A site that mixes exposed hydrophobic side chains, open strand backbone and carboxylates poses a chemical problem: a partner must cover the nonpolar surface without leaving the polar groups unsatisfied. Sporulation protein YabP, from unclassified Eubacteriales, presents such a site to a 63-residue minibinder. All structures here are computed, and each verdict on binding is a prediction drawn from a modeled interface, not a measurement.

Target sequence, possibly one domain of the protein: MVVNEKREAAVKHNISMDNRQRFSASGIVEVISFEESVIIIDTKQGVLVIKGKNLHIDKLNLETSEIELNGQIDSLTYNSNPKRKTKGFIKSLFK

Starting binder: SEEELERRARRKAERFARMLERQSRRDPRDYPYIYVYRARDSNGRLRRFRYTIRKTRNGIEIQ

Computed backbone of the complex, before any changes:
């Protein structure tokens, strides 16, 4: 439970997506992993897994808590089980 | 300690930089990337470590 209290109070998690190609988000805490087919980010609202093809991070500024990425986006999945730890959630997606 | 936190923060920034190097698309105009790690030290004081990741002719550098 190490949470940046200043970030919780100031920055909301918001996302936008254009044509399933450009994805922008705020309230980003950490980039856990990224590859051309999967980007995994920790957000104020939980871990988000972005699956697709030819995914690239075009901009990251963790000072402003913002990310932009580009590619072909197939799915967005948040960890929906509040009791599931991040590693277990990620493992369930990569069988 | 603050020294332990700084070492952890640097390792996280370096890990992110290595992931950037693995991208097949390498557009220099995407740089710089701004990586920040925030955590509380043993005294409860909020510490913040900011790194700028730049593309140079020698590769990716973290400042």
């Amino acid at each position: 439970m190490v949470v940046n209290e200043k970030r919780e109070a100031a920055v909301k998690h918001n996302i936008s997506m254009d044509n399933r190609q450009r994805f922008s988000a705020s309230g980003i805490v950490e980039v856990i992993s990224f590859e051309e087919s999967v980007i995994i980010i920790d957000t104020k609202q939980g871990v988000l897994v972005i699956k697709g093809k030819n995914l690239h991070i075009d901009k990251l500024n963790l000072e402003t808590s913002e990310i932009e990425l580009n590619g072909q986006i197939d799915s967005l999945t948040y960890n929906s089980n509040p009791k599931r730890k991040t590693k277990g959630f990620i493992k369930s997606l990569f069988k | 300690s603050e020294e332990e936190l700084e070492r952890r923060a640097r390792r996280k920034a370096e890990r992110f930089a290595r992931m950037l190097e693995r991208q097949s698309r390498r557009d220099p105009r995407d740089y710089p990337y701004i990586y920040v790690y925030r955590a509380r030290d043993s005294n409860g004081r909020l510490r913040r470590f900011r790194y700028t990741i730049r593309k140079t002719r020698n590769g990716i550098e973290i400042q």

The binder's helix lies across target V31, F34 and L60, while its first strand pairs with the target backbone at L60 and L62. Target E30, E36, D58 and E63 supply negative charge. Each mutant carries several binder substitutions and is compared with the parent sequence, the best design up to that point.

## Mutant 1: F16→S, Y33→R, R40→N

Helix residue F16 rests against target V31, F34 and L60. On the first strand, Y33 contacts target I57, K59 and L60 and hydrogen-bonds to the I57 backbone, while R40 grazes target V2 and V3. Predicted affinity falls sharply, and the model finds no reliable placement for the binder. Replacing two aromatic rings with polar groups probably strips away hydrophobic cover.

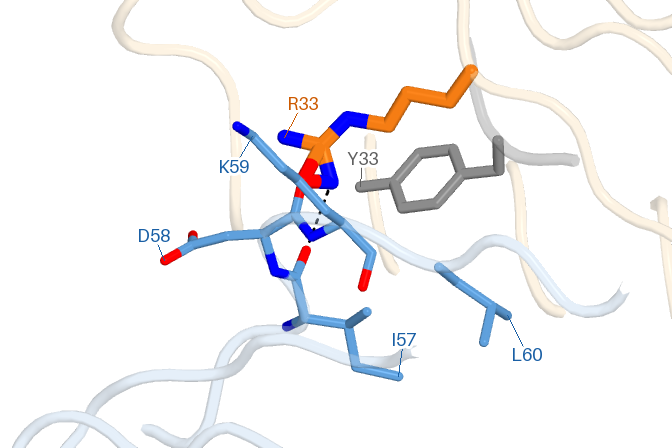
Y33→R beside target I57, D58, K59 and L60, with the old side chain gray, the new one orange and target residues blue. In every panel, a dashed line is a polar contact in that particular model; only those that persist from model to model count as bonds in the text.

## Mutant 2: F16→L, Y31→L, R54→Y

Leucine replaces the F16 ring that meets target V31, F34 and L60; strand residues Y31 and R54 have no steady partners. The mutant is a poorer predicted binder. L31 reaches target K59, but L16 misses target F34, and binder S24 loses its hydrogen bond to target E36. In this setting, the smaller side chain may leave the hydrophobic patch underfilled.

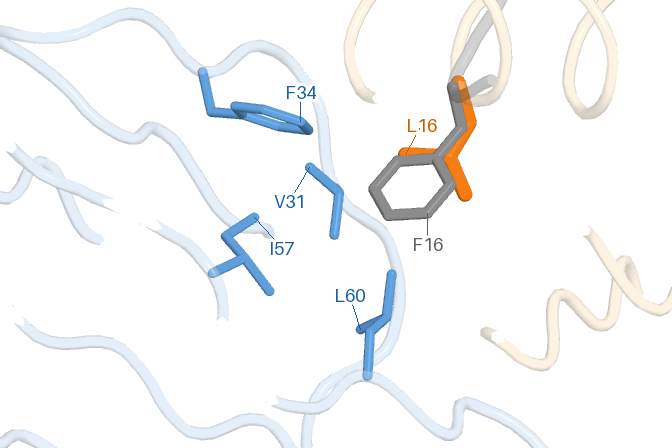
F16→L with target V31, F34, I57 and L60.

## Mutant 3: Q23→H, Y33→V, R38→H

Q23, on the helix, touches target F34 and H56 and, like binder Y33, hydrogen-bonds to the target I57 backbone. Strand residue R38 meets target N4 and the L62 backbone. By the model, this mutant is far less likely to bind. No dependable arrangement emerges, perhaps because the replacements cannot reproduce those bonds to the backbone.

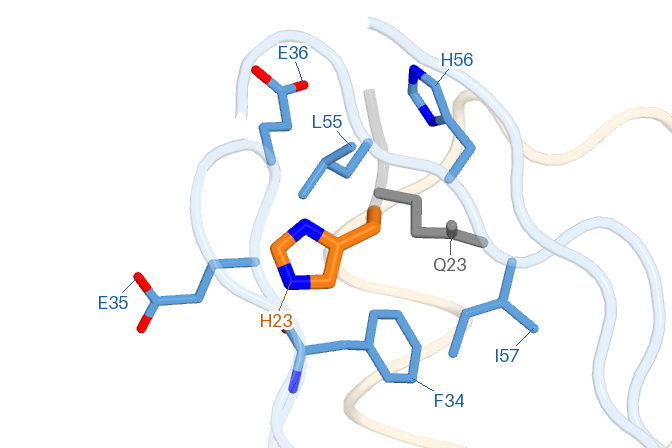
Q23→H, laid onto the parent's pose, near target F34, H56 and I57.

## Mutant 4: R15→L, I34→L, R48→Y, R50→M

Binder I34 pairs its backbone with target L60 and L62, and second-strand residues R48 and R50 form salt bridges with target E63. Helix residue R15 makes no lasting contact. The substitutions are predicted to destabilize the complex severely, leaving its geometry uncertain. Loss of positive charge beside target E63 is a plausible cause, as is leucine's weaker preference for strands.

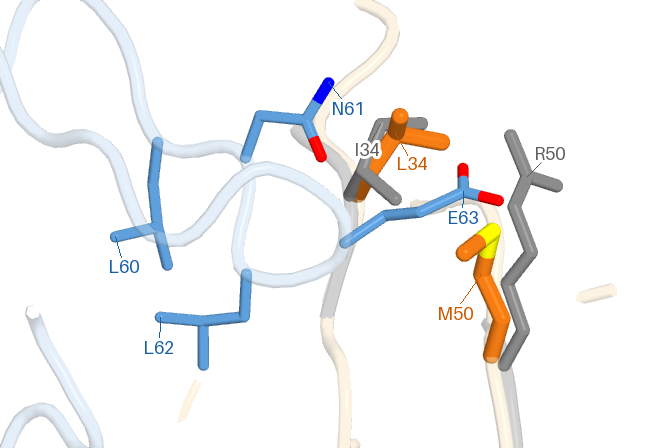
I34→L and R50→M, overlaid on the parent's pose, with target L60, N61, L62 and E63.

## Mutant 5: R22→L, V36→T, L46→G

On the binder's strands, V36 lies against target L62 and E63, and L46 against target N4; R22, on the helix, has no regular partner. Binding is predicted to be much weaker. No trustworthy pose results. Threonine brings a hydroxyl to a partly nonpolar contact and glycine may loosen the second strand, so either could contribute.

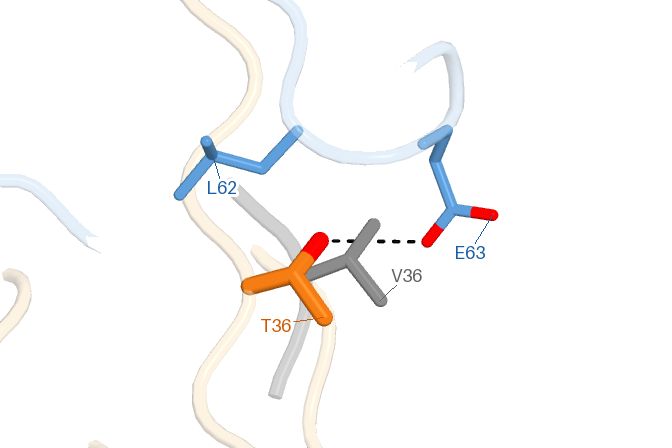
V36→T next to target L62 and E63.

## Mutant 6: K12→Y, D30→H, I34→N

Helix residue K12 brushes target E30, loop residue D30 sits near the like charge of target D58, and I34 touches target N61 within the strand pairing. Predicted affinity drops steeply, and the binder cannot be placed with confidence. Any relief of repulsion may be outweighed by putting asparagine, a poor strand former, in the paired segment.

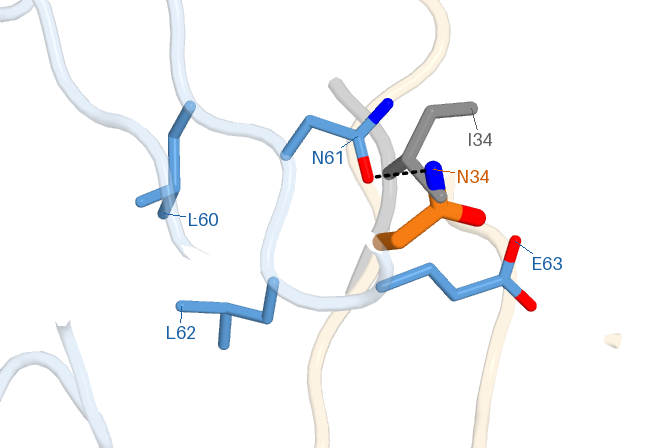
I34→N alongside target L60, N61, L62 and E63.

## Mutant 7: Q23→Y, L46→A, R48→F, R50→H

Binder Q23 bonds to the target I57 backbone, L46 touches target N4, and both arginines pair with target E63. The result is a far poorer predicted binder, with no well-defined complex. As in mutant 4, removing the arginines is a suspect, although tyrosine may also be too bulky for position 23.

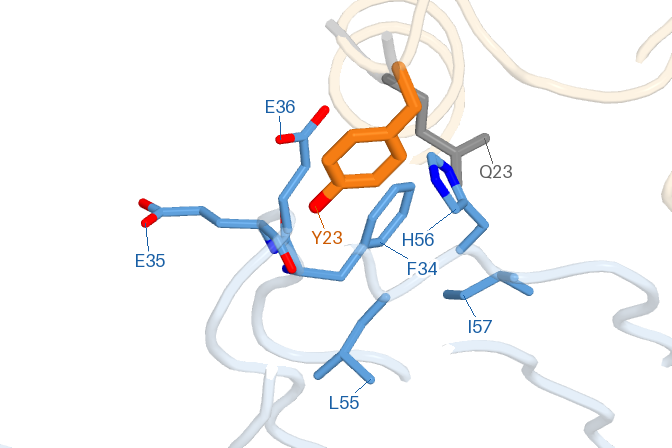
Q23→Y, superimposed on the parent's pose, among target F34, H56 and I57.

## Mutant 8: R22→Y, R25→N, D30→Q, R38→Y

Helix residue R25 touches target H56 and forms a salt bridge with target D58, which binder D30 also approaches. R38 bonds to the target L62 backbone, and R22 has no steady contact. The model rates binding as much less likely and settles on no convincing pose. Removing three arginines probably worsens the match to an acidic surface.

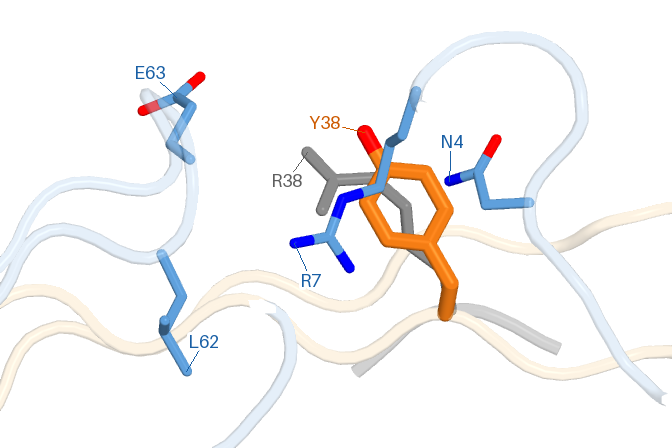
R38→Y, laid onto the parent's pose, with target N4, R7, L62 and E63.

## Mutant 9: K12→R, D30→P, Y33→F, K55→Q

Binder K12 only skims target E30, D30 lies close to target D58, and Y33 bonds to the target I57 backbone. K55, on the second strand, has no stable partner. Predicted affinity rises, and this mutant becomes the parent sequence.

R12 now forms a salt bridge with target E30. Proline removes the like charge near target D58, which pairs with binder R29. F33 lies against target D58, K59 and L60 without the hydrogen bond, and binder Y31 gains contact with target K59. Better charge matching plausibly outweighs the lost hydrogen bonds, including those from binder S24 and R38, though no substitution is tested alone.

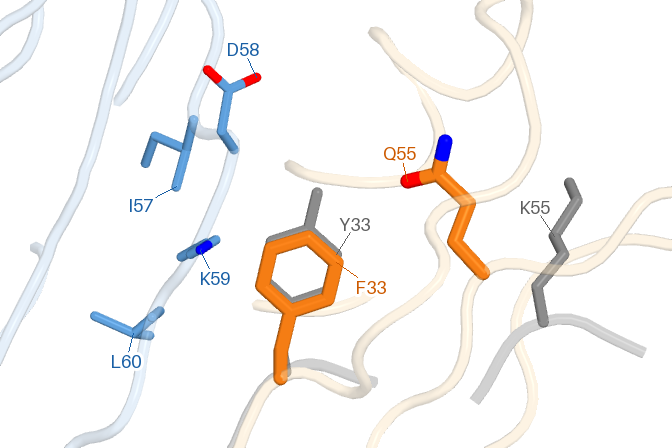
Y33→F and K55→Q, shown with target I57, D58, K59 and L60.

## Mutant 10: F16→L, Y31→L, P32→E

Binder F16 covers target V31, F34 and L60. On the first strand, Y31 touches target K59 and P32 grazes target L60. This combination is predicted to bind much more tightly and is carried forward as the parent sequence.

L16 retains the ring's partners, while L31 and E32 make only glancing contacts. Elsewhere, binder Q23 gains a hydrogen bond to target H56, and R26 engages target E36 and the L55 backbone. Binder F33 now meets target F34 as L20 withdraws from it, and the R29 salt bridge is lost. Both leucines also appear in mutant 2, so their effect seems to depend on context: E32 or the inherited substitutions may let the helix seat differently.

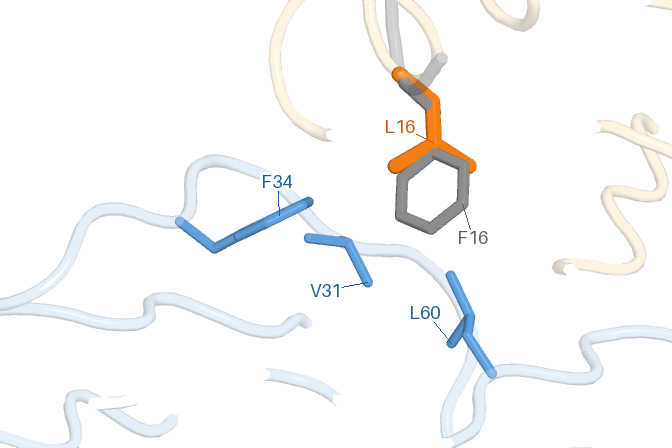
F16→L against target V31, F34 and L60.

## Mutant 11: Q23→N, R26→F, F33→L, A39→Q

In the new parent sequence, Q23 bonds to target H56 and I57, and helix residue R26 to target E36 and L55. F33 contacts target F34, I57 and L60, while strand residue A39 brushes target V2 and E5. A large fall in predicted affinity follows. N23 bonds to the target E36 backbone instead, F26 touches E36 without a salt bridge, and L33 keeps only target L60. Shorter reach and lost charge probably both matter.

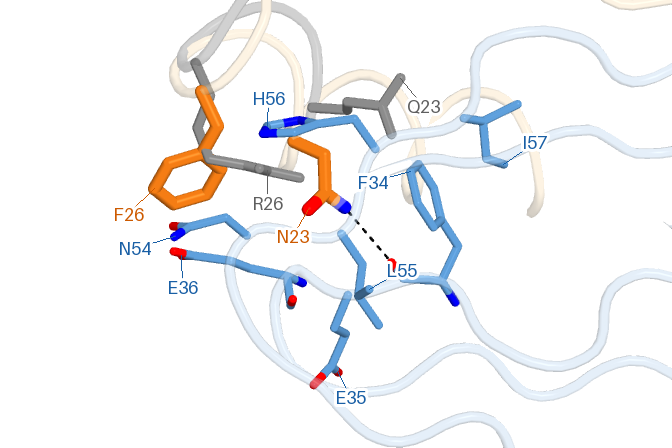
Q23→N and R26→F near target F34, E36, L55, H56 and I57.

## Mutant 12: R15→Q, R26→Q, D27→E, F33→Y

Binder R15 bonds to the target I32 backbone, R26 pairs with target E36, and loop residue D27 bonds to target H56; F33 sits on the hydrophobic patch. The set is predicted to destabilize the complex greatly. The binder shifts, Q15 and E27 disengage, and Q26 offers only neutral hydrogen bonds to target E36 and H56. Y33 retains just target L60, suggesting that its hydroxyl may not suit this parent's packing.

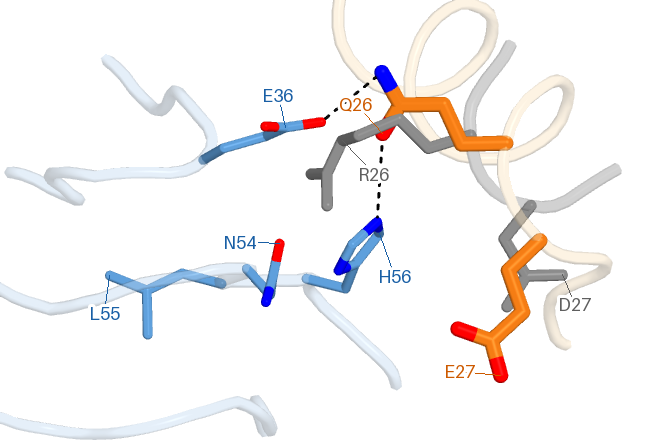
R26→Q and D27→E with target E36, N54, L55 and H56.

## Mutant 13: L20→Y, Q23→K, L31→R

Helix residue L20 lightly touches target F34, Q23 bonds to target H56 and I57, and L31 skims target H56 through D58. The mutant is a much poorer predicted binder. R31 gains hydrogen bonds to target H56 and I57 and a salt bridge with D58, while Y20 stays marginal. K23 bonds to the target L55 backbone in place of binder R26, and L16 loses target F34. The added polar contacts apparently cannot repay this disturbance along the helix.

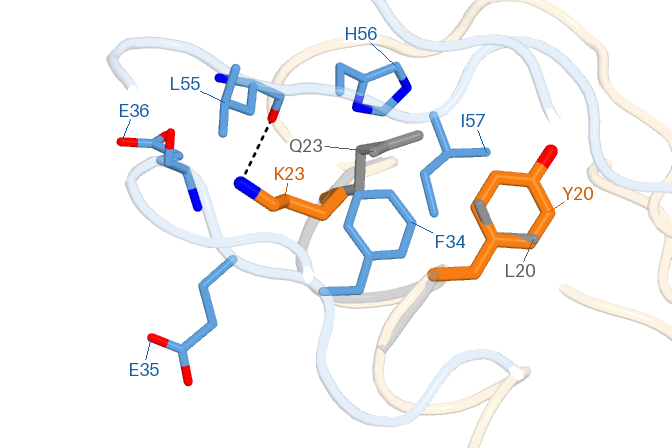
Q23→K and L20→Y beside target F34, L55, H56 and I57.

## Mutant 14: R12→K, M19→S, L31→H, R50→K

Binder R12 and R50 pair with target E30 and E63, respectively. Helix residue M19 lies over target S33 and F34, and L31 is peripheral. The model predicts weaker binding. K50 preserves its salt bridge, K12 does not, and H31 remains marginal. S19 bonds to the target F34 backbone, but binder L16 and F33 both lose contact with that residue. Thinner hydrophobic packing may share the blame with the lost salt bridge.

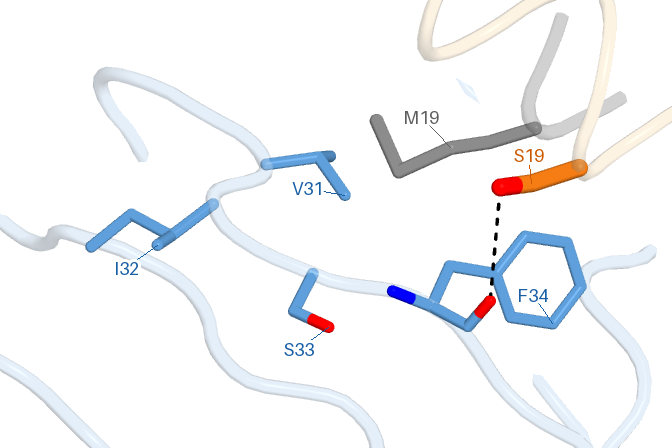
M19→S with target V31, I32, S33 and F34.

## Mutant 15: R8→L, D27→T, F33→S

Helix residue R8 scarcely reaches target V2, D27 bonds to target H56, and F33 covers target F34, I57 and L60. Binding becomes far less likely, by the model. L8 stays marginal, T27 touches target H56 without bonding, and S33 meets only target L60. Binder R12, L16 and R26 also lose interactions, so the ring may help to position the helix.

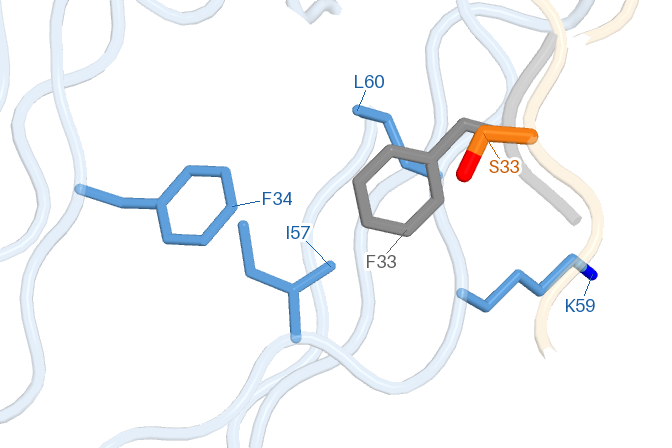
F33→S among target F34, I57, K59 and L60.

## Mutant 16: M19→H, S42→K, R45→K

Binder M19 contacts target S33 and F34, whereas loop residue S42 and second-strand R45 have no consistent partners. Predicted affinity falls. H19 gains a hydrogen bond to the target F34 backbone but gives up S33, and binder Q23 and F33 lose contact with target F34. As with serine, a polar group here seems a poor exchange for flexible methionine, though neither mutant isolates it.

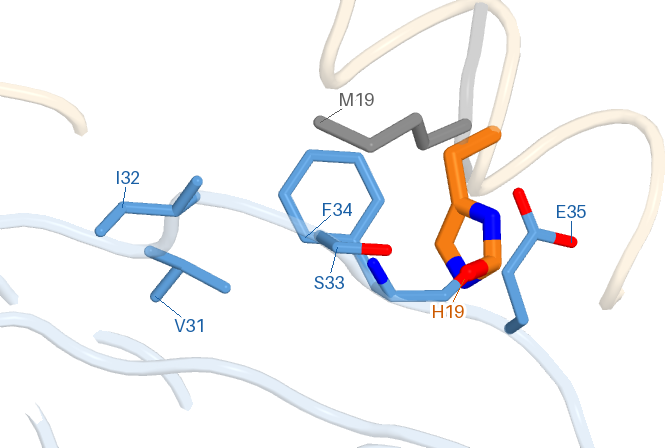
M19→H near target I32, S33, F34 and E35.

## Mutant 17: L20→F, Y37→N, L46→A

Binder L20 and L46 graze target F34 and E5, respectively. First-strand Y37 rests on target V2 and N4 and bonds to the V2 backbone. The mutant is predicted to bind more weakly. F20 reaches target F34, I57 and L60, but binder L16 loses F34 and L60, and neither N37 nor A46 holds a contact. The new ring may simply displace L16 while the strand loses part of its grip.

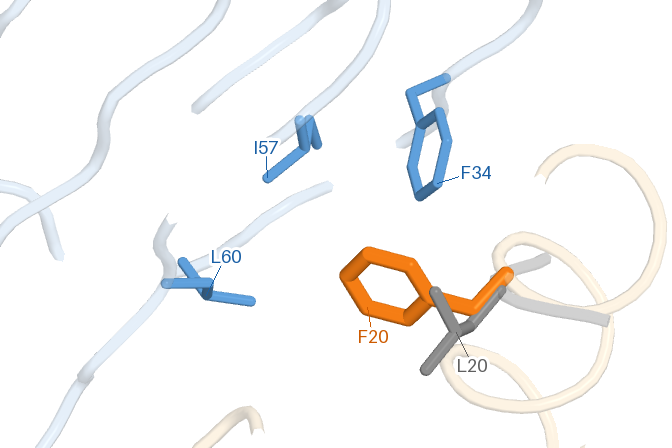
L20→F with target F34, I57 and L60.

## What the predictions favor

The best design is mutant 10, a far better predicted binder than the start, with a confidently modeled interface. It carries K12→R, F16→L, D30→P, Y31→L, P32→E, Y33→F and K55→Q.

Final sequence: SEEELERRARRRAERLARMLERQSRRDPRPLEFIYVYRARDSNGRLRRFRYTIRQTRNGIEIQ

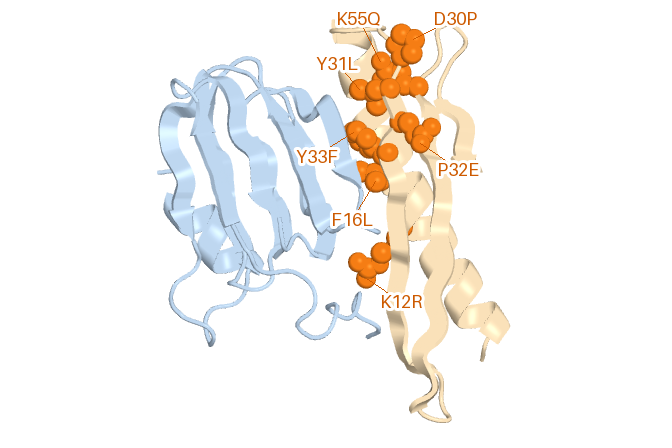
The whole final complex, with the target pale blue, the binder pale orange and side chains that differ from the start as orange spheres.

Because the substitutions come in groups, preferences at single positions are inferences. At the center, the predictions favor nonpolar binder residues L16, M19 and F33 around target F34, with L16 and F33 also covering target L60. Every poorer mutant with a defined pose loses contact between target F34 and binder position 16 or 33. Alongside, they favor a strand with β-branched I34 and V36 and aromatic Y35 and Y37, lying against target L60 through E63 and the target's N-terminal segment.

Around this core, the favored polar side chains have the right reach and charge: binder Q23 for target H56 and the I57 backbone, D27 for target H56, and R15 for the target I32 backbone. Binder R12, R26, R40 and R50 meet target E30, E36, E5 and E63, respectively.

The predictions argue against small or polar replacements in the core, poor strand formers in the paired strand, an acid at binder position 30 beside target D58, and removal of the cations facing the target's glutamates. An extra hydrogen bond, salt bridge or aromatic ring is not expected to help if it unseats the packing around target F34.